A phenylalanine set in a lysine-rich loop marks the binding site on this bacterial HTH merR-type domain-containing protein. The site also takes in an N-terminal strand lined with isoleucines. The binder is a 94-residue miniprotein with a short strand and three helices. Every structure, gain, loss and tie described here is computed rather than measured.

Target sequence: MKPKIKISESDPVYAIGIVSQLLQMPEWTLRALEKEGLVAPKRKFKKIRFYSMKDIKRLEYIHYLMDEKGVNISGVKVILEMEE

Starting binder: DNLVEVDVEELFIAVKDAHKEVRAAMIDKGMSKSDIKLLDDAFKSFADAYNAVMKRASKRNKQRLARAHATFARVLSKLGTKLQAVHDAQEANQ

Predicted structure:
């Protein structure tokens, strides 16, 4: 049995290493996406980034676009801007 | 703010990792024992609530866990902000 609870989607609790494992995305990719403005994790200390579930859902979609559809970062930016 | 449903075991792994990483940074920057205790107490409360859910996933135990998570997230944010301020002050004195 896999119990579940409800939490705020905005709570920034997931460190970059956990996000990397959950999404199977390298940490350098996650940092590059942040540098490009595609995700904005809460930064509490220079190297410690905390992602929310909202951030993770956004990253999951970005990962799909990049890995399954072969879209580069510039293309991902355009797609996300069109959907907003 | 919207609520999302999360796997309790995945949440525990994430919270445990966040506790470990911030705790290590707080020690590295020489933050007080009382600040470290604040983080440790919030994590212990969360871990106790997690164990209760894993033993019996009742509505009451799930609500207890959600409250303990919210408290941990708030404490983590507060101490993370303080940690950044300590870092910035040390950089200014280099």
């Amino acid at each position: 049995m896999k119990p579940k609870i409800k939490i705020s989607e905005s709570d920034p609790v997931y460190a970059i290493g956990i996000v990397s494992q959950l999404l199977q995305m390298p940490e350098w990719t996650l940092r590059a996406l942040e540098k490009e403005g595609l995700v904005a994790p809460k930064r509490k200390f220079k190297k410690i980034r905390f992602y929310s579930m909202k951030d993770i859902k956004r990253l999951e979609y970005i990962h799909y676009l990049m890995d399954e559809k072969g879209v580069n970062i510039s293309g991902v930016k355009v797609i996300l801007e069109m959907e907003e | 703010d919207n609520l999302v449903e999360v796997d309790v075991e995945e949440l525990f792994i994430a919270v445990k990792d966040a506790h470990k990483e911030v705790r290590a940074a707080m020690i590295d920057k020489g933050m007080s024992k009382s600040d470290i205790k604040l983080l440790d107490d919030a994590f212990k409360s969360f871990a106790d609530a997690y164990n209760a859910v894993m033993k019996r996933a009742s509505k009451r135990n799930k609500q207890r866990l959600a409250r303990a998570h919210a408290t941990f997230a708030r404490v983590l944010s507060k101490l993370g902000t303080k940690l950044q301020a300590v870092h910035d002050a040390q950089e200014a004195n280099q």

Each candidate is made from, and compared with, the reference: the best design so far, initially the starting binder. All swaps are in the binder.

Candidate 1 is V8->F + D17->L + Q84->M. V8 rests on target P3, K4 and I5, D17 touches target I18, and Q84 hydrogen-bonds to the target backbone at F45 and K46. Predicted binding is greatly reduced, and no reliable pose emerges. Crowding at position 8 or loss of glutamine's hydrogen bonds could be responsible.

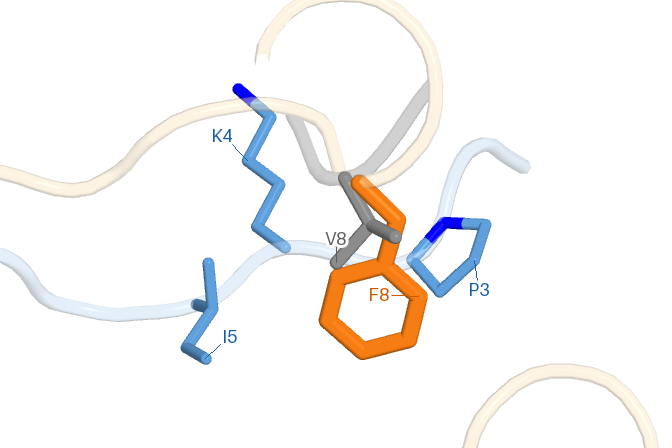
V8->F beside target P3, K4 and I5, with the old side chain gray, the new one orange and target residues blue. Only one of the repeated predictions is pictured each time, with dashes for its possible hydrogen bonds; only those that persist from model to model count as bonds in the text.

Candidate 2, A18->V + V22->Y + L83->Y, enlarges A18 and V22, both against target F50, and L83, against target F45. It ranks far lower. V18 shifts to target Y14, Y22 meets target I18 and the V13 backbone, and Y83 has no stable partner. Binder L76 also leaves F50, suggesting that added bulk displaces the helices.

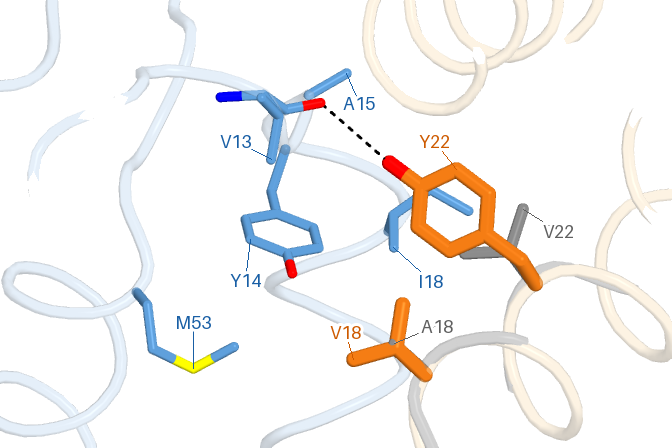
V22->Y + A18->V near target V13, Y14 and I18, with the old binder superposed on the new pose.

Candidate 3, V4->L + V6->F, alters the valines whose backbones pair with target I7 and I5 and which both touch target M53. The modelled interaction gets much weaker, with no dependable placement. Larger side chains may hold the strands apart.

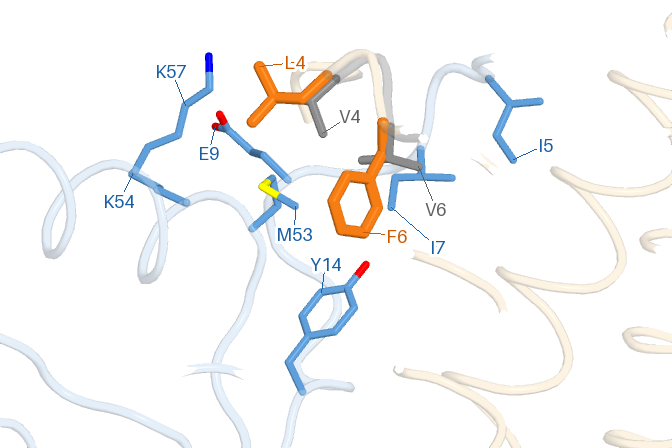
V4->L + V6->F among target I5, I7 and M53.

Candidate 4 is V6->E + D7->Y + V53->F. V6 lies against target I7 and M53, D7 grazes the target's N-terminus, and V53 touches target P3. It is far inferior by the score, and its pose is uncertain. Burying glutamate among hydrophobic residues is one plausible cost.

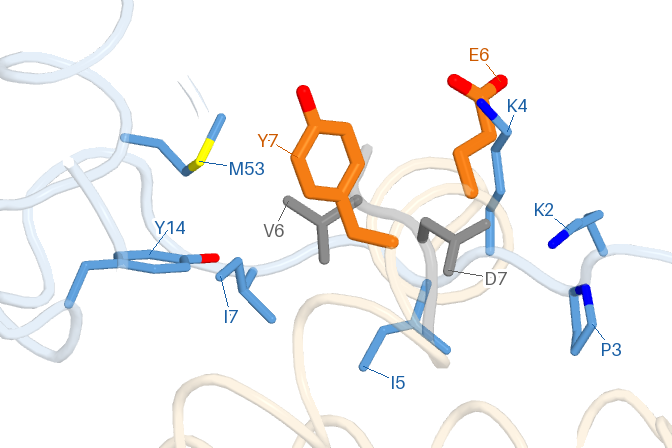
V6->E + D7->Y near target P3, I7 and M53, with the variant superposed on the earlier pose.

Candidate 5, E5->Y + V8->Y, places rings where E5 meets target K4 and V8 meets target P3 through I5. It is predicted to bind much worse and cannot be placed reliably. Tyrosine may be too large for position 8.

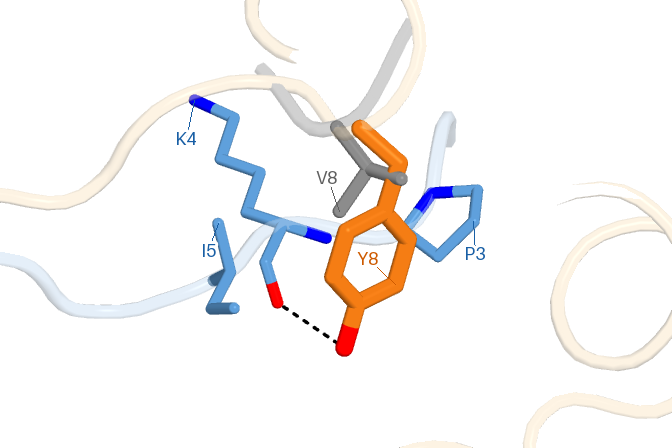
V8->Y beside target P3, K4 and I5.

Candidate 6 is V4->D + L11->W + K62->N. V4 contacts target I7, E9, M53 and K57, L11 covers target I5 and I7, and K62 touches I5. Predicted binding falls steeply, leaving the complex unresolved. Aspartate might repel target E9, and tryptophan might overfill the space over the isoleucines.

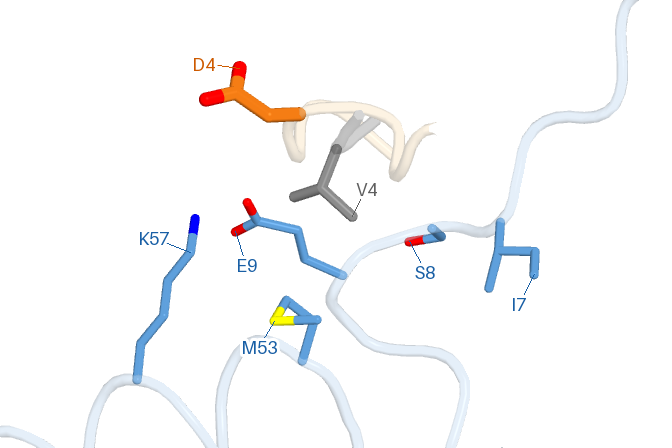
V4->D among target I7, E9, M53 and K57.

Candidate 7, D7->L + E10->S, removes acidic residues that only skim the target, D7 near K2 through K4 and E10 near L22. It ranks far lower, without a trustworthy pose. Such slight contacts do not explain the loss.

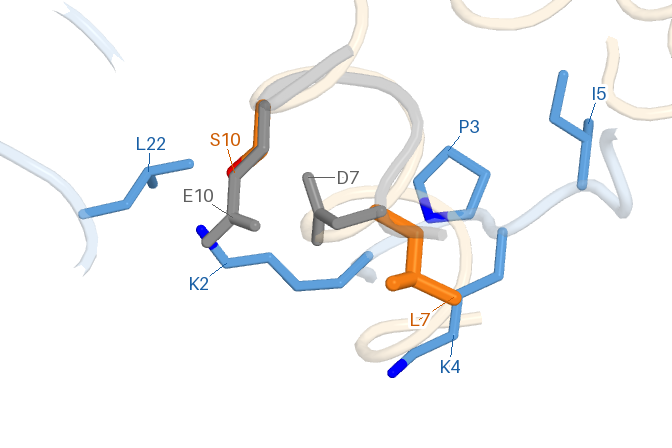
D7->L + E10->S near target K2, K4 and L22, with the variant superposed on the earlier pose.

Candidate 8 is L3->D + Q84->V + H87->F. L3 lies across target K6 and I7, Q84 bonds to the backbone of the target's F45 loop, and H87 touches F45. Predicted binding is reduced. D3 retains only target I7, while V84 and F87 touch target F45 and K46 respectively. These contacts probably cannot replace the lost packing and hydrogen bonds.

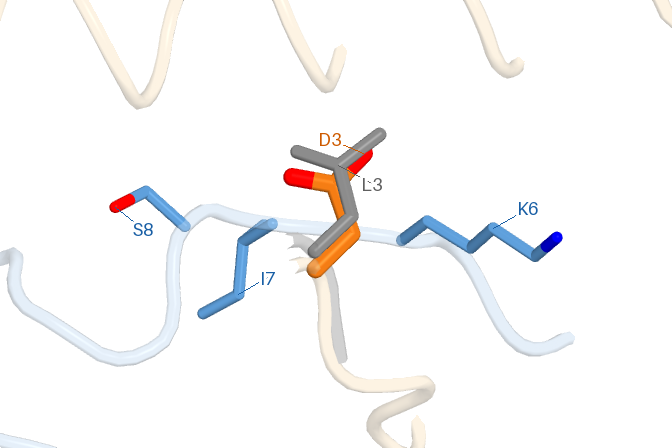
L3->D beside target K6, I7 and S8.

Candidate 9 is E21->I + L76->K. E21 only brushes target A15 and I48, and L76 rests on target F50. Predicted binding is greatly improved, and this becomes the reference. I21 now packs against target I48, and K76 hydrogen-bonds to the backbone of target P12. Branched hydrophobic packing and an amine reaching a carbonyl could both contribute, but neither swap is tested alone.

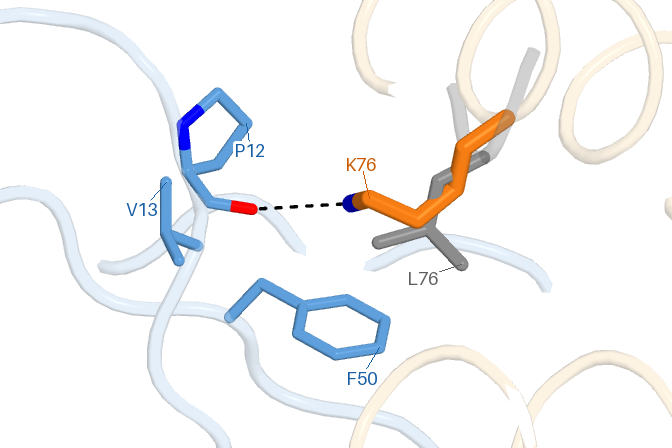
L76->K near target P12, V13 and F50.

Candidate 10, V6->A + L11->F + K62->R, changes residues gathered around target I5, with V6 and L11 also on target I7. Predicted binding is essentially unchanged. A6 keeps its backbone bond but loses its packing, F11 extends to target V13, and R62 makes little contact. The larger ring may offset the smaller strand residue.

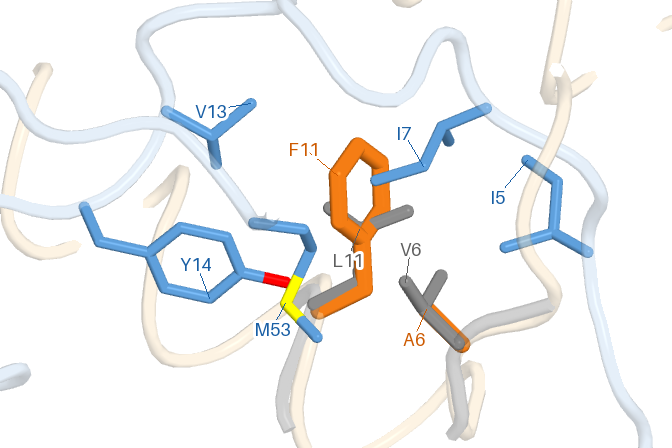
V6->A + L11->F near target I5, I7, V13 and M53.

Candidate 11 is V8->F + D17->N, at the valine against target P3 through I5 and the aspartate on target I18. The modelled interaction gets much weaker. Both new residues keep those contacts, but binder V6, V53 and K62 lose target M53, P3 and I5 respectively. The ring plausibly wedges its neighbours away.

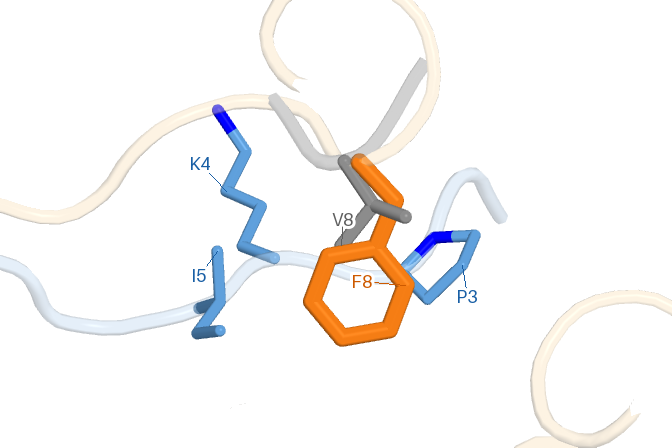
V8->F against target P3, K4 and I5.

Candidate 12 is N2->K + K62->L + H87->D, whose original residues touch target E9, I5 and F45 respectively. It ties roughly with the reference. Binder K2 keeps the backbone bond to E9, L62 still covers I5, and D87 leaves F45. The histidine contact therefore seems dispensable here.

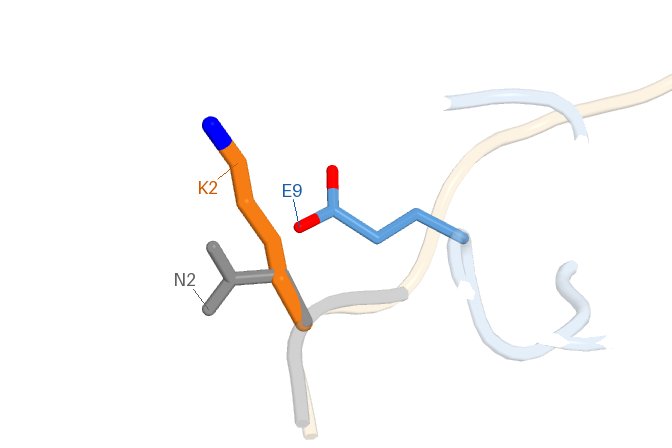
N2->K beside target E9.

Candidate 13 is E5->D + K62->M + L65->Q. E5 lies against target K4 and K6, while K62 and L65 touch target I5. The ranking barely moves. D5 forms a salt bridge with K6, M62 moves to target P3, and Q65 stays on I5. The bridge may be too exposed to add much.

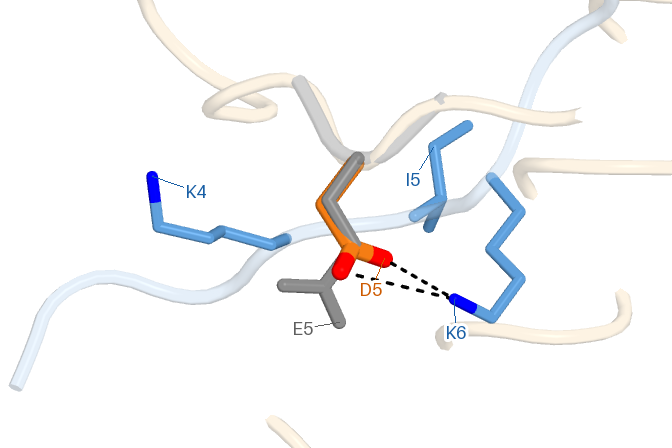
E5->D beside target K4, I5 and K6.

Candidate 14, K62->R + L65->M, again varies the side chains over target I5. It is predicted to bind about equally well, and the reference stands. Both replacements keep that contact, which apparently accepts various long side chains.

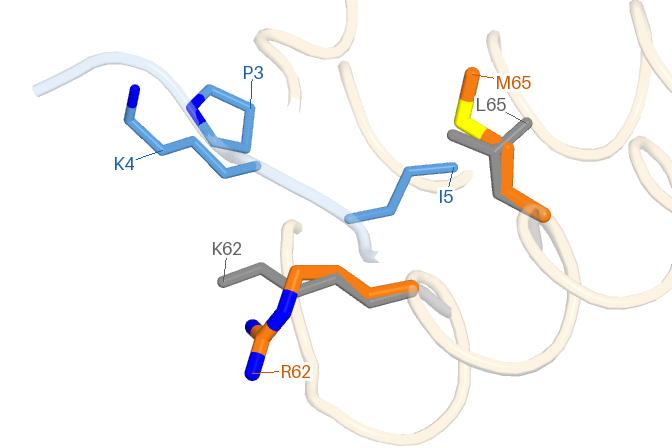
K62->R + L65->M near target P3, K4 and I5.

Candidate 15 is D1->S + N2->P + A73->Q. D1 hydrogen-bonds to target S8 and S10 but sits near the like-charged target E9. N2 bonds to E9, and A73 has no persistent partner. The candidate is superior by the score and becomes the reference. S1 keeps the hydrogen bonds, P2 preserves the backbone pairing, and Q73 reaches target D11. Relieved repulsion, a stiffer terminus and added packing may each help.

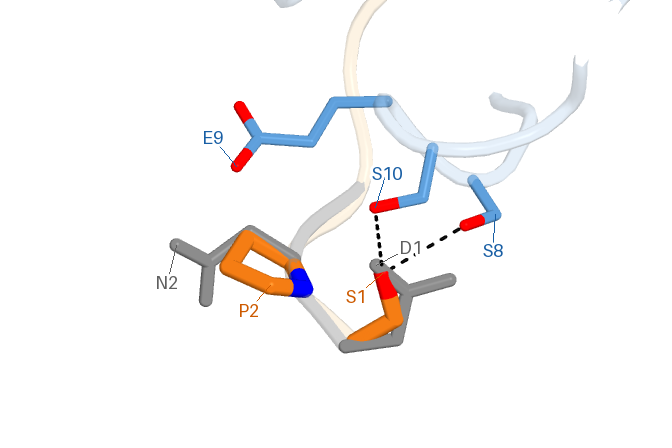
D1->S + N2->P beside target S8, E9 and S10.

Candidate 16 is A14->V + A18->L + G80->F. The alanines sit against target Y14 and F50, and G80 skims target K44 and F45. Predicted binding is sharply reduced, with no credible pose. These small residues probably let the helices approach the target closely.

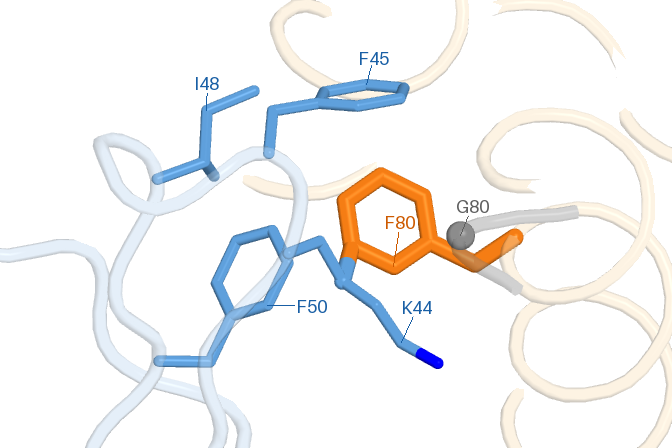
G80->F near target K44, F45, I48 and F50.

Candidate 17, V8->Y + A18->M, enlarges the valine on target P3 through I5 and the alanine on target F50. It ranks far lower. Y8 adds a hydrogen bond to the target K4 backbone and M18 reaches target V13, but binder V6, L11 and V53 each lose packing. The new contacts seem to come at the expense of the surrounding fit.

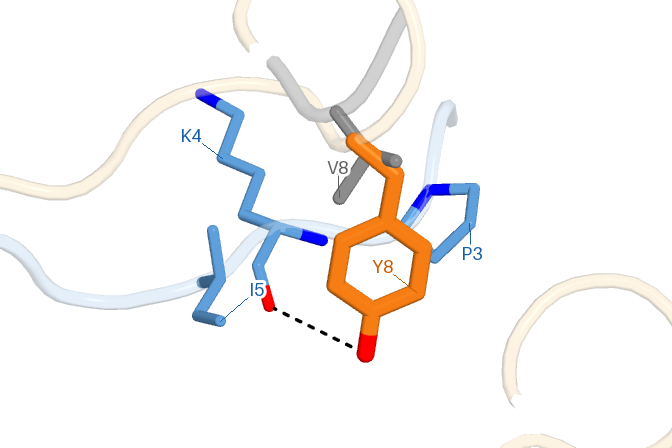
V8->Y against target P3, K4 and I5.

Candidate 18 is E5->Q + V8->F + K76->M. E5 touches target K4, V8 meets target P3 through I5, and K76 bonds to target P12 while lying on F50. It is predicted to bind much worse. Q5 adds target K6, and M76 trades its hydrogen bond for target F45. F8 keeps the valine's contacts, yet binder V53 again loses P3, so crowding may compound the missing bond.

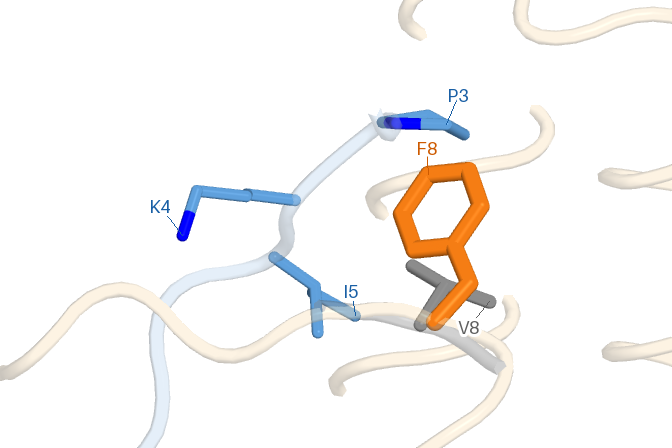
V8->F next to target P3, K4 and I5.

Candidate 19 is S77->T + T81->G + L83->I. S77 and T81 lightly touch target K44, and L83 rests on target F45. The modelled interaction gets weaker. T77 stays marginal, G81 has no lasting contact and I83 retains F45, while binder Q84 loses its packing on target K46. Glycine may loosen the helix.

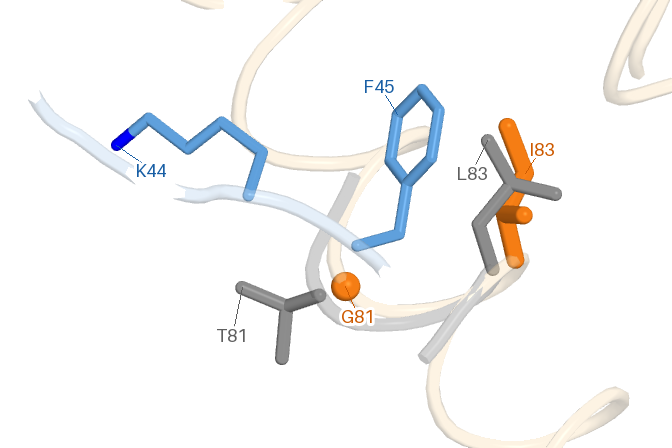
L83->I + T81->G near target K44 and F45.

The best design overall is candidate 15, which carries D1->S + N2->P + E21->I + A73->Q + L76->K. It ranks far above the start, and its interface is modelled with confidence.

Final binder: SPLVEVDVEELFIAVKDAHKIVRAAMIDKGMSKSDIKLLDDAFKSFADAYNAVMKRASKRNKQRLARAHATFQRVKSKLGTKLQAVHDAQEANQ

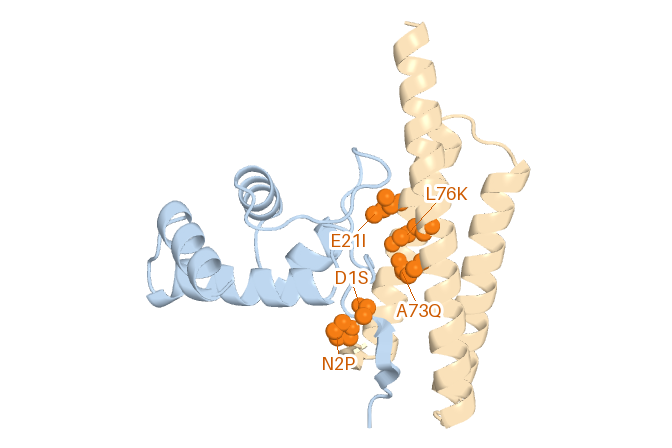
The final complex, with the target pale blue, the binder pale orange and side chains that differ from the start as orange spheres.

The predictions favor a binder whose positions 2, 4, 6 and 8 pair with the target backbone at E9, I7, I5 and P3. Compact valines suit 4, 6 and 8, with hydrophobic support from 3 and 11 and a neutral hydrogen-bonding residue at 1. Along the helices, they favor alanines at 14 and 18, valine at 22, a branched hydrophobe at 21 against target I48, and lysine at 76 reaching the target P12 backbone. Glutamines fit at 73 and 84, beside target D11 and the F45 loop, while binder positions 62 and 65 tolerate variety.

The most consistent thing to avoid is an aromatic residue at 8, since every candidate carrying one ranks far lower. Combined swaps also argue against bulk at 14, 18, 22 and 80, acids at 3, 4 and 6, glycine at 81, and removing binder D7 and E10 together.